# Designing an antibody against MepB, one trial at a time

The target is MepB protein, a bacterial protein; the sequence shown may be only one domain of it. The binder is an antibody Fv, the paired variable domains of a heavy and a light chain.

Target sequence: MKSQEILKNIFTNINIVKVENQNVDYEGMIFEDNKTVRYHSRLAKKTPKKGGYFVAFYERENNKNKPFNELISMDFLIILVDDESKKGIFIIPKTECIKRGIISSSTSKGKMAMRFYSNWCKNLNSTALKTQKWQSLYFKNL

Starting design: VH: EVQLVESGGGLVKPGGSLKLSCAASGFTFSNYFMSWVRQSPEKRLEWVATINDNGSFSYYPDSVKGRFTISRDNAKNTLYLQMSSLRSDDTAIYYCTRIAFIGSPFEYWGQGTILTVSS VL: DIVVTQSPKFMSTSAGDRVSITCKARQDVGKMMNWYQQKPGQSPKLLIYRAKSRHTGVPDRFTGSGSGTDFTLTISSVQSEDVADYFCQQDESFPKTFGAGTKLELK

Predicted structure:
Amino acid sequence: MKSQEILKNIFTNINIVKVENQNVDYEGMIFEDNKTVRYHSRLAKKTPKKGGYFVAFYERENNKNKPFNELISMDFLIILVDDESKKGIFIIPKTECIKRGIISSSTSKGKMAMRFYSNWCKNLNSTALKTQKWQSLYFKNL
Amino acid sequence: EVQLVESGGGLVKPGGSLKLSCAASGFTFSNYFMSWVRQSPEKRLEWVATINDNGSFSYYPDSVKGRFTISRDNAKNTLYLQMSSLRSDDTAIYYCTRIAFIGSPFEYWGQGTILTVSS
Amino acid sequence: DIVVTQSPKFMSTSAGDRVSITCKARQDVGKMMNWYQQKPGQSPKLLIYRAKSRHTGVPDRFTGSGSGTDFTLTISSVQSEDVADYFCQQDESFPKTFGAGTKLELK
Repeated sequence: MKSQEILKNIFTNINIVKVENQNVDYEGMIFEDNKTVRYHSRLAKKTPKKGGYFVAFYERENNKNKPFNELISMDFLIILVDDESKKGIFIIPKTECIKRGIISSSTSKGKMAMRFYSNWCKNLNSTALKTQKWQSLYFKNL
Repeated sequence: EVQLVESGGGLVKPGGSLKLSCAASGFTFSNYFMSWVRQSPEKRLEWVATINDNGSFSYYPDSVKGRFTISRDNAKNTLYLQMSSLRSDDTAIYYCTRIAFIGSPFEYWGQGTILTVSS
Repeated sequence: DIVVTQSPKFMSTSAGDRVSITCKARQDVGKMMNWYQQKPGQSPKLLIYRAKSRHTGVPDRFTGSGSGTDFTLTISSVQSEDVADYFCQQDESFPKTFGAGTKLELK
């Protein structure tokens, strides 16, 4: 998987816990570093007509797709970008995912997909620029 | 072997300015976020600044915001802290630290450089 | 700011003893608590991250535990080289904040 090749440049010891079938198109994967820190990763997709990169992240429960819930066993959400010569990674703590409404909680319905904007994304509308601003905190160039 | 070596500390009067440096070696500097953490004479630790891998984003606590500027030169493997409007409560040992990303610990620390702000 | 309260401030013990140092965060920080050791005359060194993960080279006599607001660092059999100040630090939100420290001495 492209995800594993990229991740080995950042993490020295990756223990793959699960490859997620419901997110195969985004290389959905659960892995651990030192068996104590748990990551959920996705490889984002470039889409032809919109800036940024698209990702789906959901759970399958009773044959229905649902957003991640705050009880999920996850410490960080990882979004990988591999766009020709440009590579990067978003490493976002679970608590930020809850705050931003990505993960469902008592205060949010959660999301099953969203866009991620690396620092090289240009000509973004005002909503996308606001999203890029907070996402940049967690973005690392590769 | 990861090495972080701070320099540029000294004695400064209140209101003065000083620039600290941290030389990094033993790792690919441009792959890491960097931070400054200080330790008061009472041994209290306080996070002071964090800068991302390419220097495009920086964070400060309210205690130093507007007075301190963190920067980096990835070609020289060097981290900087420009300090101005110094006060007596800025007196501390200043440590250069490495972090992998936001939410990771201060994993390696230099030996520190001493700043004393006194009239 | 998330205040982190560390206790005890001072501990005197005998070699081979089991000791525990506690940190209480004013707010829920999940697993985001780190522990640092500072030996006399040295800079801090990372011991434990994310409540219970040992940093490279840390002996297994050092154990971290807890989640939410209450965290403990335990040394199962104190050695002479463990004489140090110990600090916890929450990593949940900015500003990152530290406990006031615990000084461990041998009798």

Residues are numbered sequentially along each chain, so the numbers may differ from standard antibody schemes. Every structure and every verdict below was calculated; nothing was measured.

## The site before any mutation

The starting heavy chain covered the end of a target helix (Leu137, Tyr138) and the strand that follows it (Lys140, Asn141). Heavy Asn31 and Ala100 made hydrogen bonds to target Lys140 through their backbones, while heavy Asp53 used its side chain to bond to the backbone of target Asn141. Heavy Phe101, in the third loop, sat among target Phe11, Phe76 and Ile91.

The light chain worked a more polar edge. Light Lys31 formed a salt bridge with target Asp75, and light Tyr49, Ser53 and Glu92 hydrogen-bonded to target Asn34, Thr36 and Thr95. This design was the first reference, and each trial was compared with the reference of its moment.

## Trial 1: light Lys31 to Tyr, light Ser53 to Tyr

This pair of mutations, in the first and second light-chain loops, was predicted to impair binding strongly, so the reference stayed. Lys31 had its salt bridge with target Asp75, and Ser53 its hydrogen bond to target Thr36. With both tyrosines in place, no dependable arrangement of the complex was predicted. Tyrosine carries no positive charge to offer Asp75, which may be part of the reason, but the two effects cannot be separated.

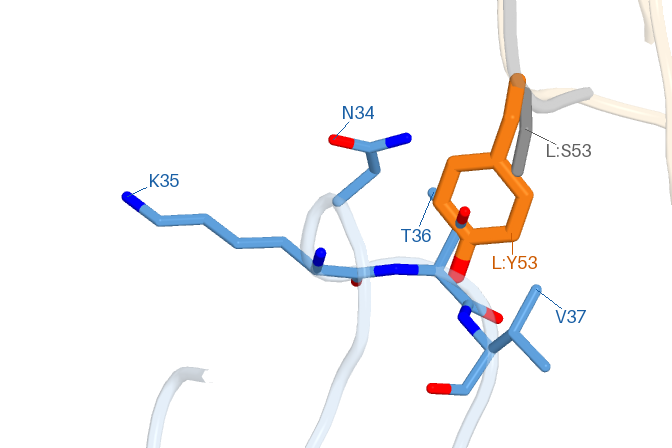
Light Ser53 to Tyr near target Asn34, Lys35, Thr36 and Val37, with the old side chain gray, the new one orange and the target blue, the variant laid onto the earlier design's pose. Only one of the repeated predictions is pictured each time, with dashes for its possible hydrogen bonds; the text goes by what most predictions agree on, which may be fewer bonds.

## Trial 2: heavy Asp53 to Leu, light Glu92 to Gln

Together these mutations were computed to be highly unfavorable, and neither was kept. Heavy Asp53, in the second loop, lay against target Lys140 and hydrogen-bonded to the backbone of Asn141. Light Glu92, in the third loop, bonded to and packed against target Thr95. The new complex could not be placed reliably. Leucine loses the negative charge beside Lys140, a plausible contributor, though the glutamine may also have mattered.

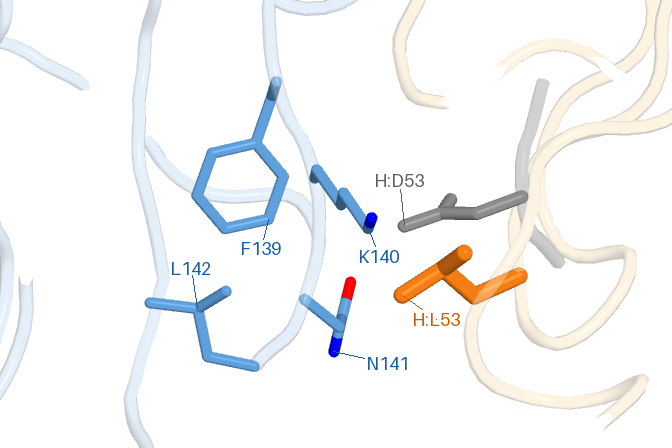
Heavy Asp53 to Leu near target Phe139, Lys140, Asn141 and Leu142.

## Trial 3: heavy Phe33 to Tyr, heavy Phe101 to Ala

The prediction was for much weaker binding, and the reference was unchanged. Phe33, in the first heavy loop, had rested on target Lys140, while Phe101 had filled the space by target Phe11, Phe76 and Ile91. The variant gave no trustworthy interface to compare. Alanine offers far less nonpolar surface than phenylalanine, which may have hurt, but the tyrosine cannot be cleared.

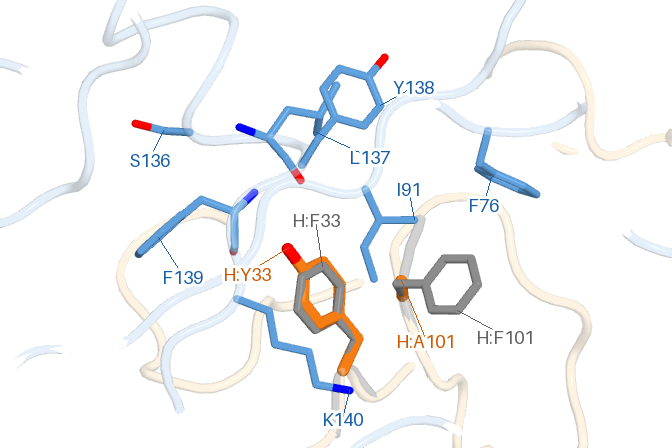
Heavy Phe101 to Ala and Phe33 to Tyr near target Phe76, Ile91 and the stretch from Ser136 to Lys140, the variant laid onto the earlier design's pose.

## Trial 4: heavy Asn31 to Tyr, heavy Ile102 to Val

These two mutations were predicted to leave binding about the same, and the reference was retained. Residue 31 kept its hydrogen bond to target Lys140, as expected of a bond made by the backbone. Valine at 102, in the third loop, still packed against target Leu137 and Tyr138. It is only slightly smaller than isoleucine and equally nonpolar, which fits the even result.

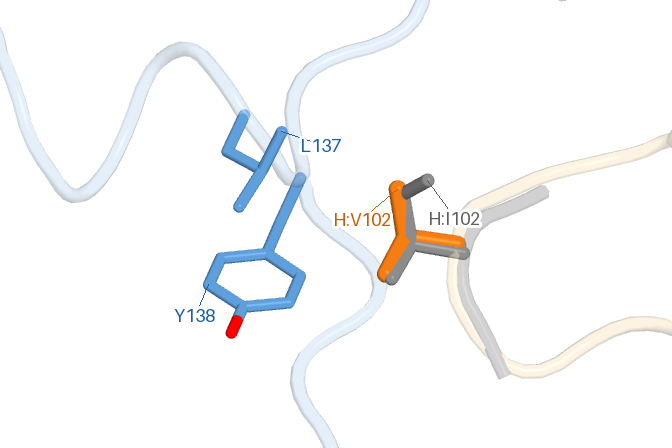
Heavy Ile102 to Val near target Leu137 and Tyr138.

## Trial 5: light Lys31 to Gly, light Ser53 to Gln

Binding was predicted to be strongly impaired, so neither mutation was carried forward. The starting contacts were again the salt bridge to target Asp75 and the hydrogen bond to target Thr36, and again no reliable placement emerged. Glycine has no side chain with which to replace lysine's charge. Glutamine is polar like serine but larger, and its share of the damage is unknown.

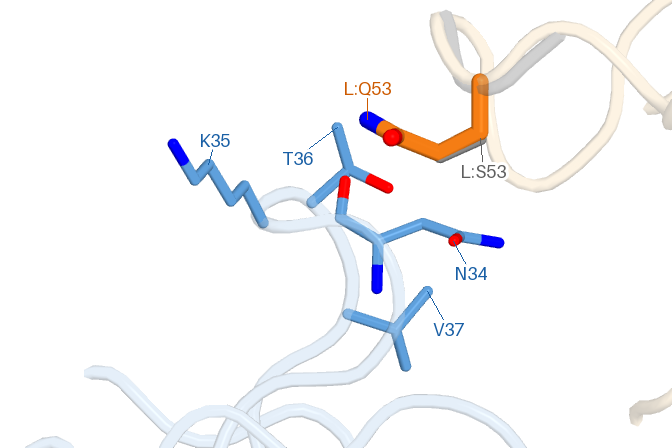
Light Ser53 to Gln near target Asn34, Lys35, Thr36 and Val37, the variant laid onto the earlier design's pose.

## Trial 6: heavy Asn31 to Thr, heavy Asp53 to Ser, light Ser53 to Arg, light Glu92 to Asp

This set of four was computed to be highly unfavorable, and the reference stood. The mutations touched the residues facing target Lys140, Asn141, Thr36 and Thr95, and the predicted complex lost its definition. Serine at heavy 53 remains polar but gives up aspartate's charge, a possible factor. With four changes at once, no single one can be blamed.

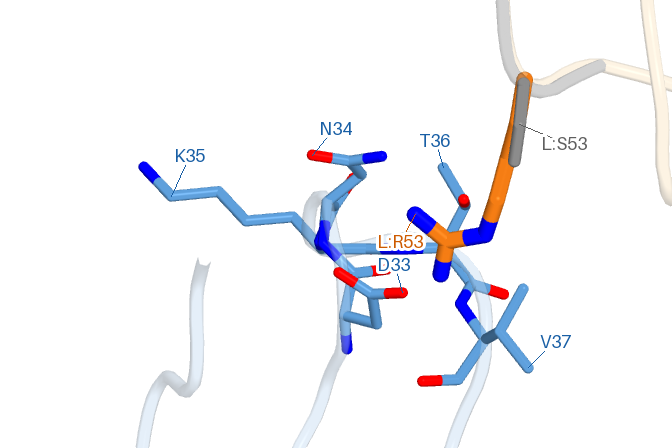
Light Ser53 to Arg near target Asp33, Asn34, Lys35, Thr36 and Val37, the variant laid onto the earlier design's pose.

## Trial 7: heavy Phe33 to Gly, heavy Asp53 to Ile

Binding was again predicted to be much impaired, and the reference did not change. Here the interface could be examined. Gly33 had no lasting contact with the target, while Ile53 packed against target Phe139, Lys140 and Asn141 without aspartate's hydrogen bond. The binder shifted: heavy Asn54 and Phe57 gained neighbors, but the backbone bond from Asn31 to target Lys140 disappeared. Losing an aromatic side chain and a charged one together probably cost more than the new packing returned.

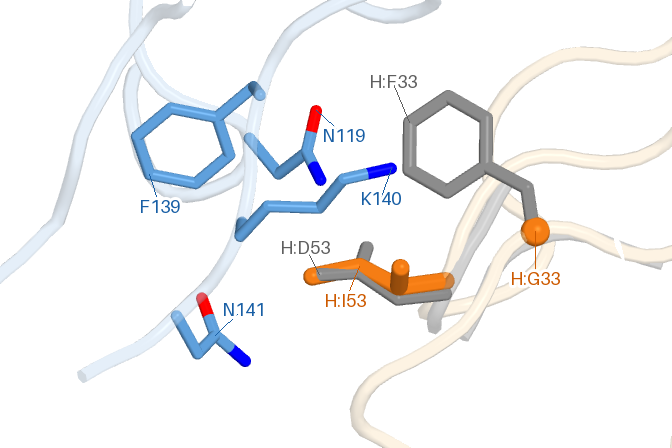
Heavy Asp53 to Ile and Phe33 to Gly near target Asn119, Phe139, Lys140 and Asn141, the old binder laid onto the new pose.

## Trial 8: heavy Asp53 to Trp, light Tyr49 to Gln

The pair was computed to be strongly unfavorable and was not adopted. Light Tyr49, a framework residue beside the second loop, had hydrogen-bonded to target Asn34, and heavy Asp53 had its usual place by target Lys140 and Asn141. No settled interface was predicted afterwards. Tryptophan is much larger than aspartate and uncharged, a likely poor match here, but light Gln49 may share the blame.

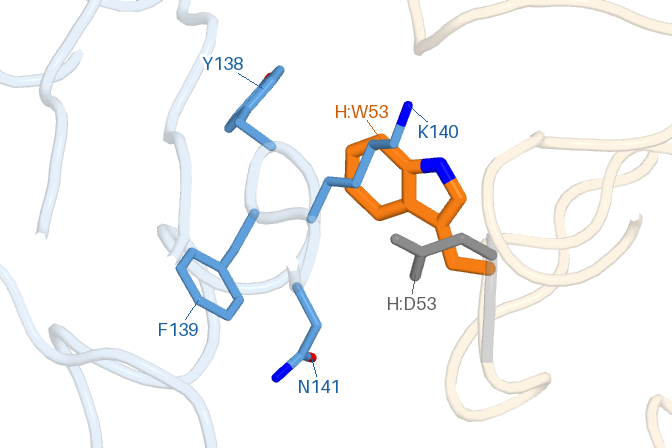
Heavy Asp53 to Trp near target Tyr138, Phe139, Lys140 and Asn141.

## Trial 9: heavy Asn31 to Ala, heavy Asn54 to Asp

These mutations were predicted to improve binding, and both entered the new reference. Ala31 kept the backbone hydrogen bond to target Lys140. Asn54, in the second loop, had only grazed target Asn119 and Asn141; Asp54 formed a hydrogen bond to Asn141. That added polar contact may explain the gain, although the two mutations were not tested apart.

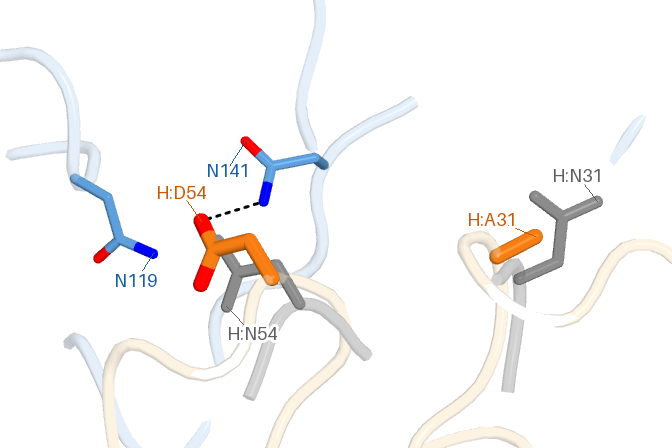
Heavy Asn54 to Asp and Asn31 to Ala near target Asn119 and Asn141.

## Trial 10: heavy Ala100 to Gln, light Met32 to Tyr

The combination was predicted to impair binding greatly, and the reference was left as it was. Gln100, in the third heavy loop, kept its backbone bond to target Lys140. Light Met32 had packed against target Phe76; Tyr32 did so too, while adding contact with Pro93 and a hydrogen bond to the backbone of Asp75. On paper the contacts grew, so they do not explain the result.

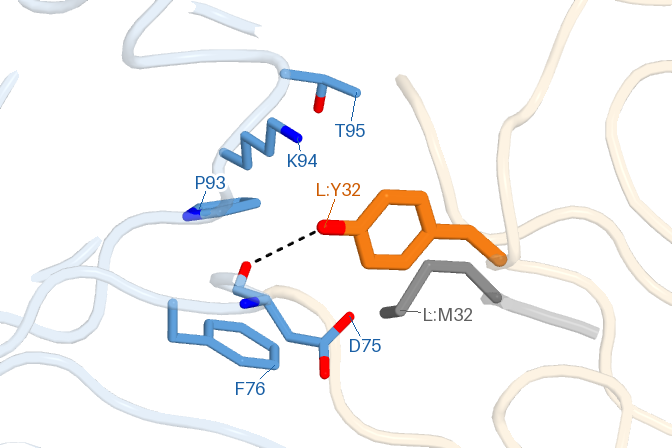
Light Met32 to Tyr near target Asp75, Phe76, Pro93, Lys94 and Thr95.

## Trial 11: heavy Phe101 to Trp, light Glu92 to Asp

These changes were computed to be unfavorable, though less severely than many before them, and were dropped. Phe101 had packed against target Phe76 and Ile91; Trp101 reached Ile10, Ile89, Ile91 and Lys140 instead. Light Asp92 kept both contacts with target Thr95. The binder shifted, and heavy Phe33, Asp53 and Ala100 lost contacts with Lys140. The bulk of tryptophan may have forced that move.

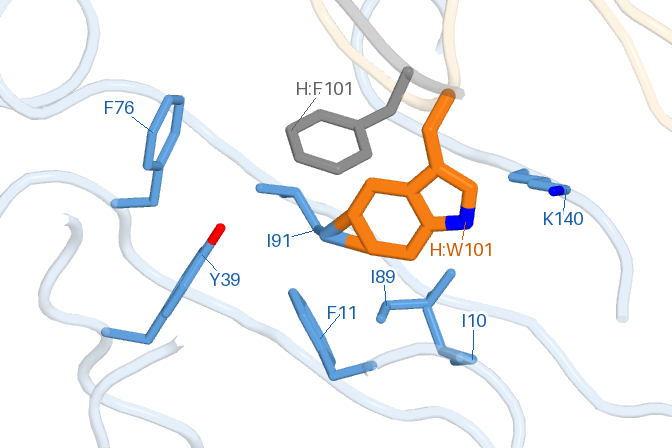
Heavy Phe101 to Trp near target Ile10, Phe11, Tyr39, Phe76, Ile89, Ile91 and Lys140.

## Trial 12: heavy Phe101 to Ile, heavy Ser104 to His, light Lys52 to Ser, light Phe94 to Leu

This foursome was predicted to improve binding, and all four mutations joined the reference. Ile101 moved from target Phe76 and Ile91 to Lys140. Ser104 had made no steady contact, whereas His104 hydrogen-bonded to the backbone of target Leu137 and packed against Leu137 and Tyr138. Light residue 52 stayed free of the target, and Leu94 still packed against Leu137. The binder shifted and gave up several Lys140 contacts. Histidine, both polar and aromatic, may have repaid that loss, but the credit belongs to the group.

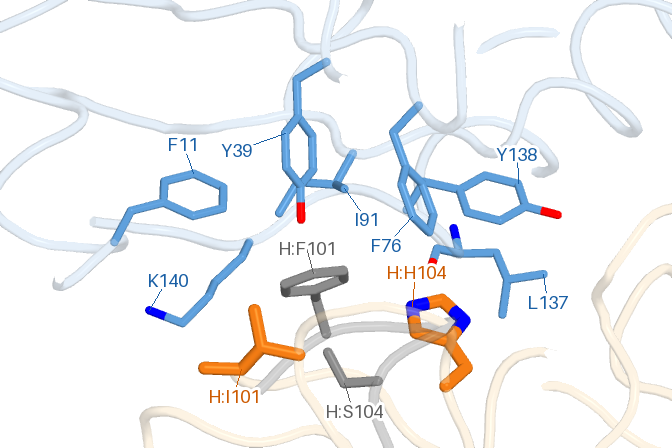
Heavy Phe101 to Ile and Ser104 to His near target Phe11, Tyr39, Phe76, Ile91, Leu137, Tyr138 and Lys140.

## Trial 13: heavy Asn52 to Pro, heavy Ile101 to Val

The two were computed to be highly unfavorable, and the reference held. Pro52, in the second loop, still only brushed target Asn119, and Val101 still packed against target Lys140. Elsewhere, heavy Ser58 lost its backbone bond to target Lys133 and His104 its packing against Leu137, while Ala31, Phe33 and Ser56 gained contacts. This mixed picture does not account for so large a drop.

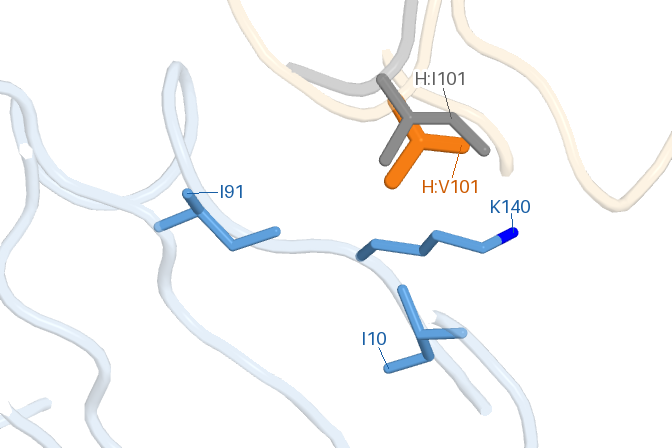
Heavy Ile101 to Val near target Ile10, Ile91 and Lys140.

## Trial 14: heavy Tyr59 to Phe, light Met32 to Leu

Binding was predicted to improve, and both mutations were carried forward. Tyr59, at the end of the second heavy loop, had hydrogen-bonded to target Ser136 and to the backbones of Ser136 and Leu137. Phe59 lost those bonds but packed against Lys133, Ser136 and Leu137. Light Leu32 kept methionine's contact with target Pro93. Nonpolar packing may suit this patch better than the hydroxyl did, though the pair was not separated.

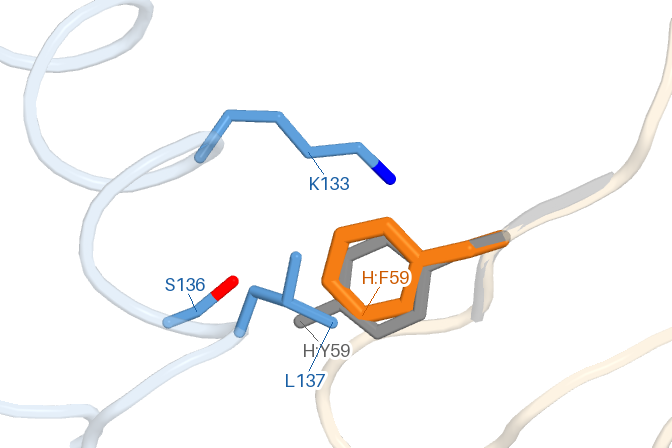
Heavy Tyr59 to Phe near target Lys133, Ser136 and Leu137.

## Trial 15: heavy Ala31 to Tyr, heavy Ser58 to Tyr, heavy Gly103 to Val, heavy His104 to Val

This set was predicted to impair binding severely, so the reference stayed in place. Tyr31 lost the backbone bond to target Lys140, while Tyr58 kept its own to Lys133. Val103 gained packing against target Phe76, but Ile102 lost it. Val104 no longer held Leu137 or Tyr138. Valine cannot replace histidine's polar, aromatic side chain, a likely part of the cost within a set of four.

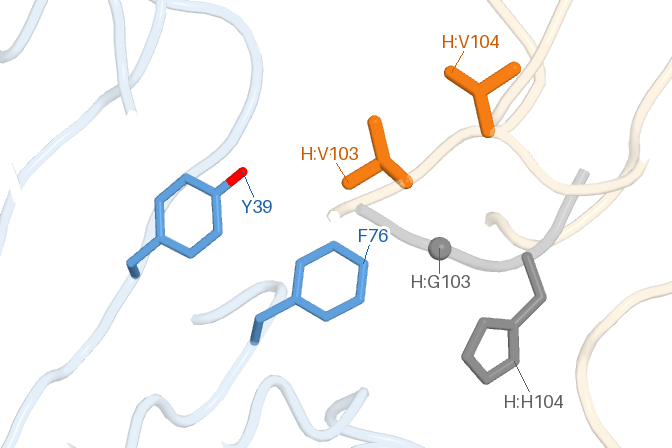
Heavy His104 to Val and Gly103 to Val near target Tyr39 and Phe76, the old binder laid onto the new pose.

## Trial 16: heavy Gly103 to Ser, heavy His104 to Asn

The pair was computed to be strongly unfavorable and was set aside. Ser103 made the same faint contact with target Phe76 as glycine had. Asn104 merely grazed Leu137 and Tyr138, where histidine had bonded and packed, and the backbone bond from Ala31 to Lys140 was lost. Asparagine is polar but smaller and not aromatic, which may be why it could not fill histidine's role.

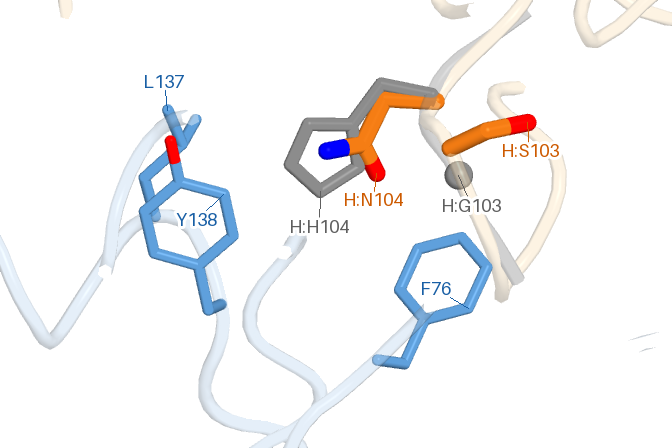
Heavy His104 to Asn and Gly103 to Ser near target Phe76, Leu137 and Tyr138.

## Trial 17: heavy Gly103 to Ser, light Glu92 to Thr

These mutations were predicted to improve binding, and both were adopted. Ser103 again touched target Phe76 only lightly. Light Glu92 had bonded to target Thr95 but sat close to Glu96, which carries the same charge. Thr92 gave up the bond and kept the packing. Heavy Ile102 gained contact with target Tyr39, while His104 lost its hydrogen bond to the Leu137 backbone. Relief from the repulsion between like charges is a reasonable explanation, though not an isolated one.

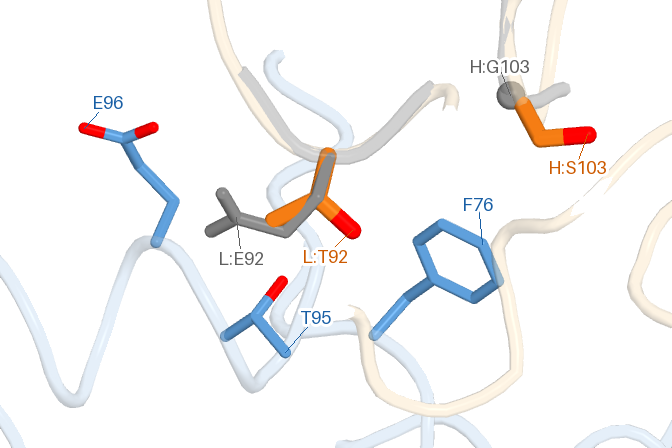
Light Glu92 to Thr and heavy Gly103 to Ser near target Phe76, Thr95 and Glu96.

## The final design

The reference left by Trial 17 was the best design overall, with binding predicted to be far better than at the start.

Final design: VH: EVQLVESGGGLVKPGGSLKLSCAASGFTFSAYFMSWVRQSPEKRLEWVATINDDGSFSFYPDSVKGRFTISRDNAKNTLYLQMSSLRSDDTAIYYCTRIAIISHPFEYWGQGTILTVSS VL: DIVVTQSPKFMSTSAGDRVSITCKARQDVGKLMNWYQQKPGQSPKLLIYRASSRHTGVPDRFTGSGSGTDFTLTISSVQSEDVADYFCQQDTSLPKTFGAGTKLELK

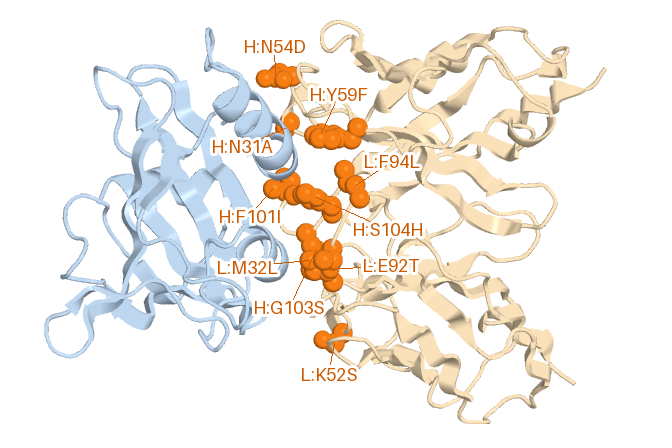
The whole final complex, with the target pale blue, the binder pale orange and the side chains that differ from the start as orange spheres.

## What this target wants from a binder

The predictions favor a heavy chain that combines polar and nonpolar contacts. At the strand end, acidic side chains at heavy 53 and 54 suit target Asn119 and Asn141. Replacing Asp53 with leucine, serine, isoleucine or tryptophan always accompanied a large predicted loss, though never as a lone mutation. Heavy 31 seems to matter mainly for its backbone bond to Lys140, and small alanine served well there.

Along the helix, the predictions favor aromatic residues at heavy 33, 57 and 59 and histidine at 104. Both valine and asparagine at 104 came with large losses. The asparagine case is the more telling, because its partner, Ser103, later appeared in a favorable pair.

Heavy 101 and 102 call for nonpolar side chains, but size at 101 is delicate. Isoleucine belonged to a favorable set, while alanine, valine and tryptophan all appeared in unfavorable ones.

On the light chain, the predictions favor keeping Lys31 opposite target Asp75 and a small serine at 53, where every larger replacement coincided with a large loss. Leucine at 32 and 94 suits nonpolar contact with Pro93 and Leu137, and Arg50, never varied, rests on Phe76. At light 92, uncharged threonine looks better than an acid near Glu96, but glutamine's poor showing in a pair means that removing the charge may not be enough.

What to avoid, then, is losing charge at heavy 53 or light 31, adding bulk at light 53, and trimming heavy 104. Most of these lessons come from combined mutations, so single changes would be the natural way to test them.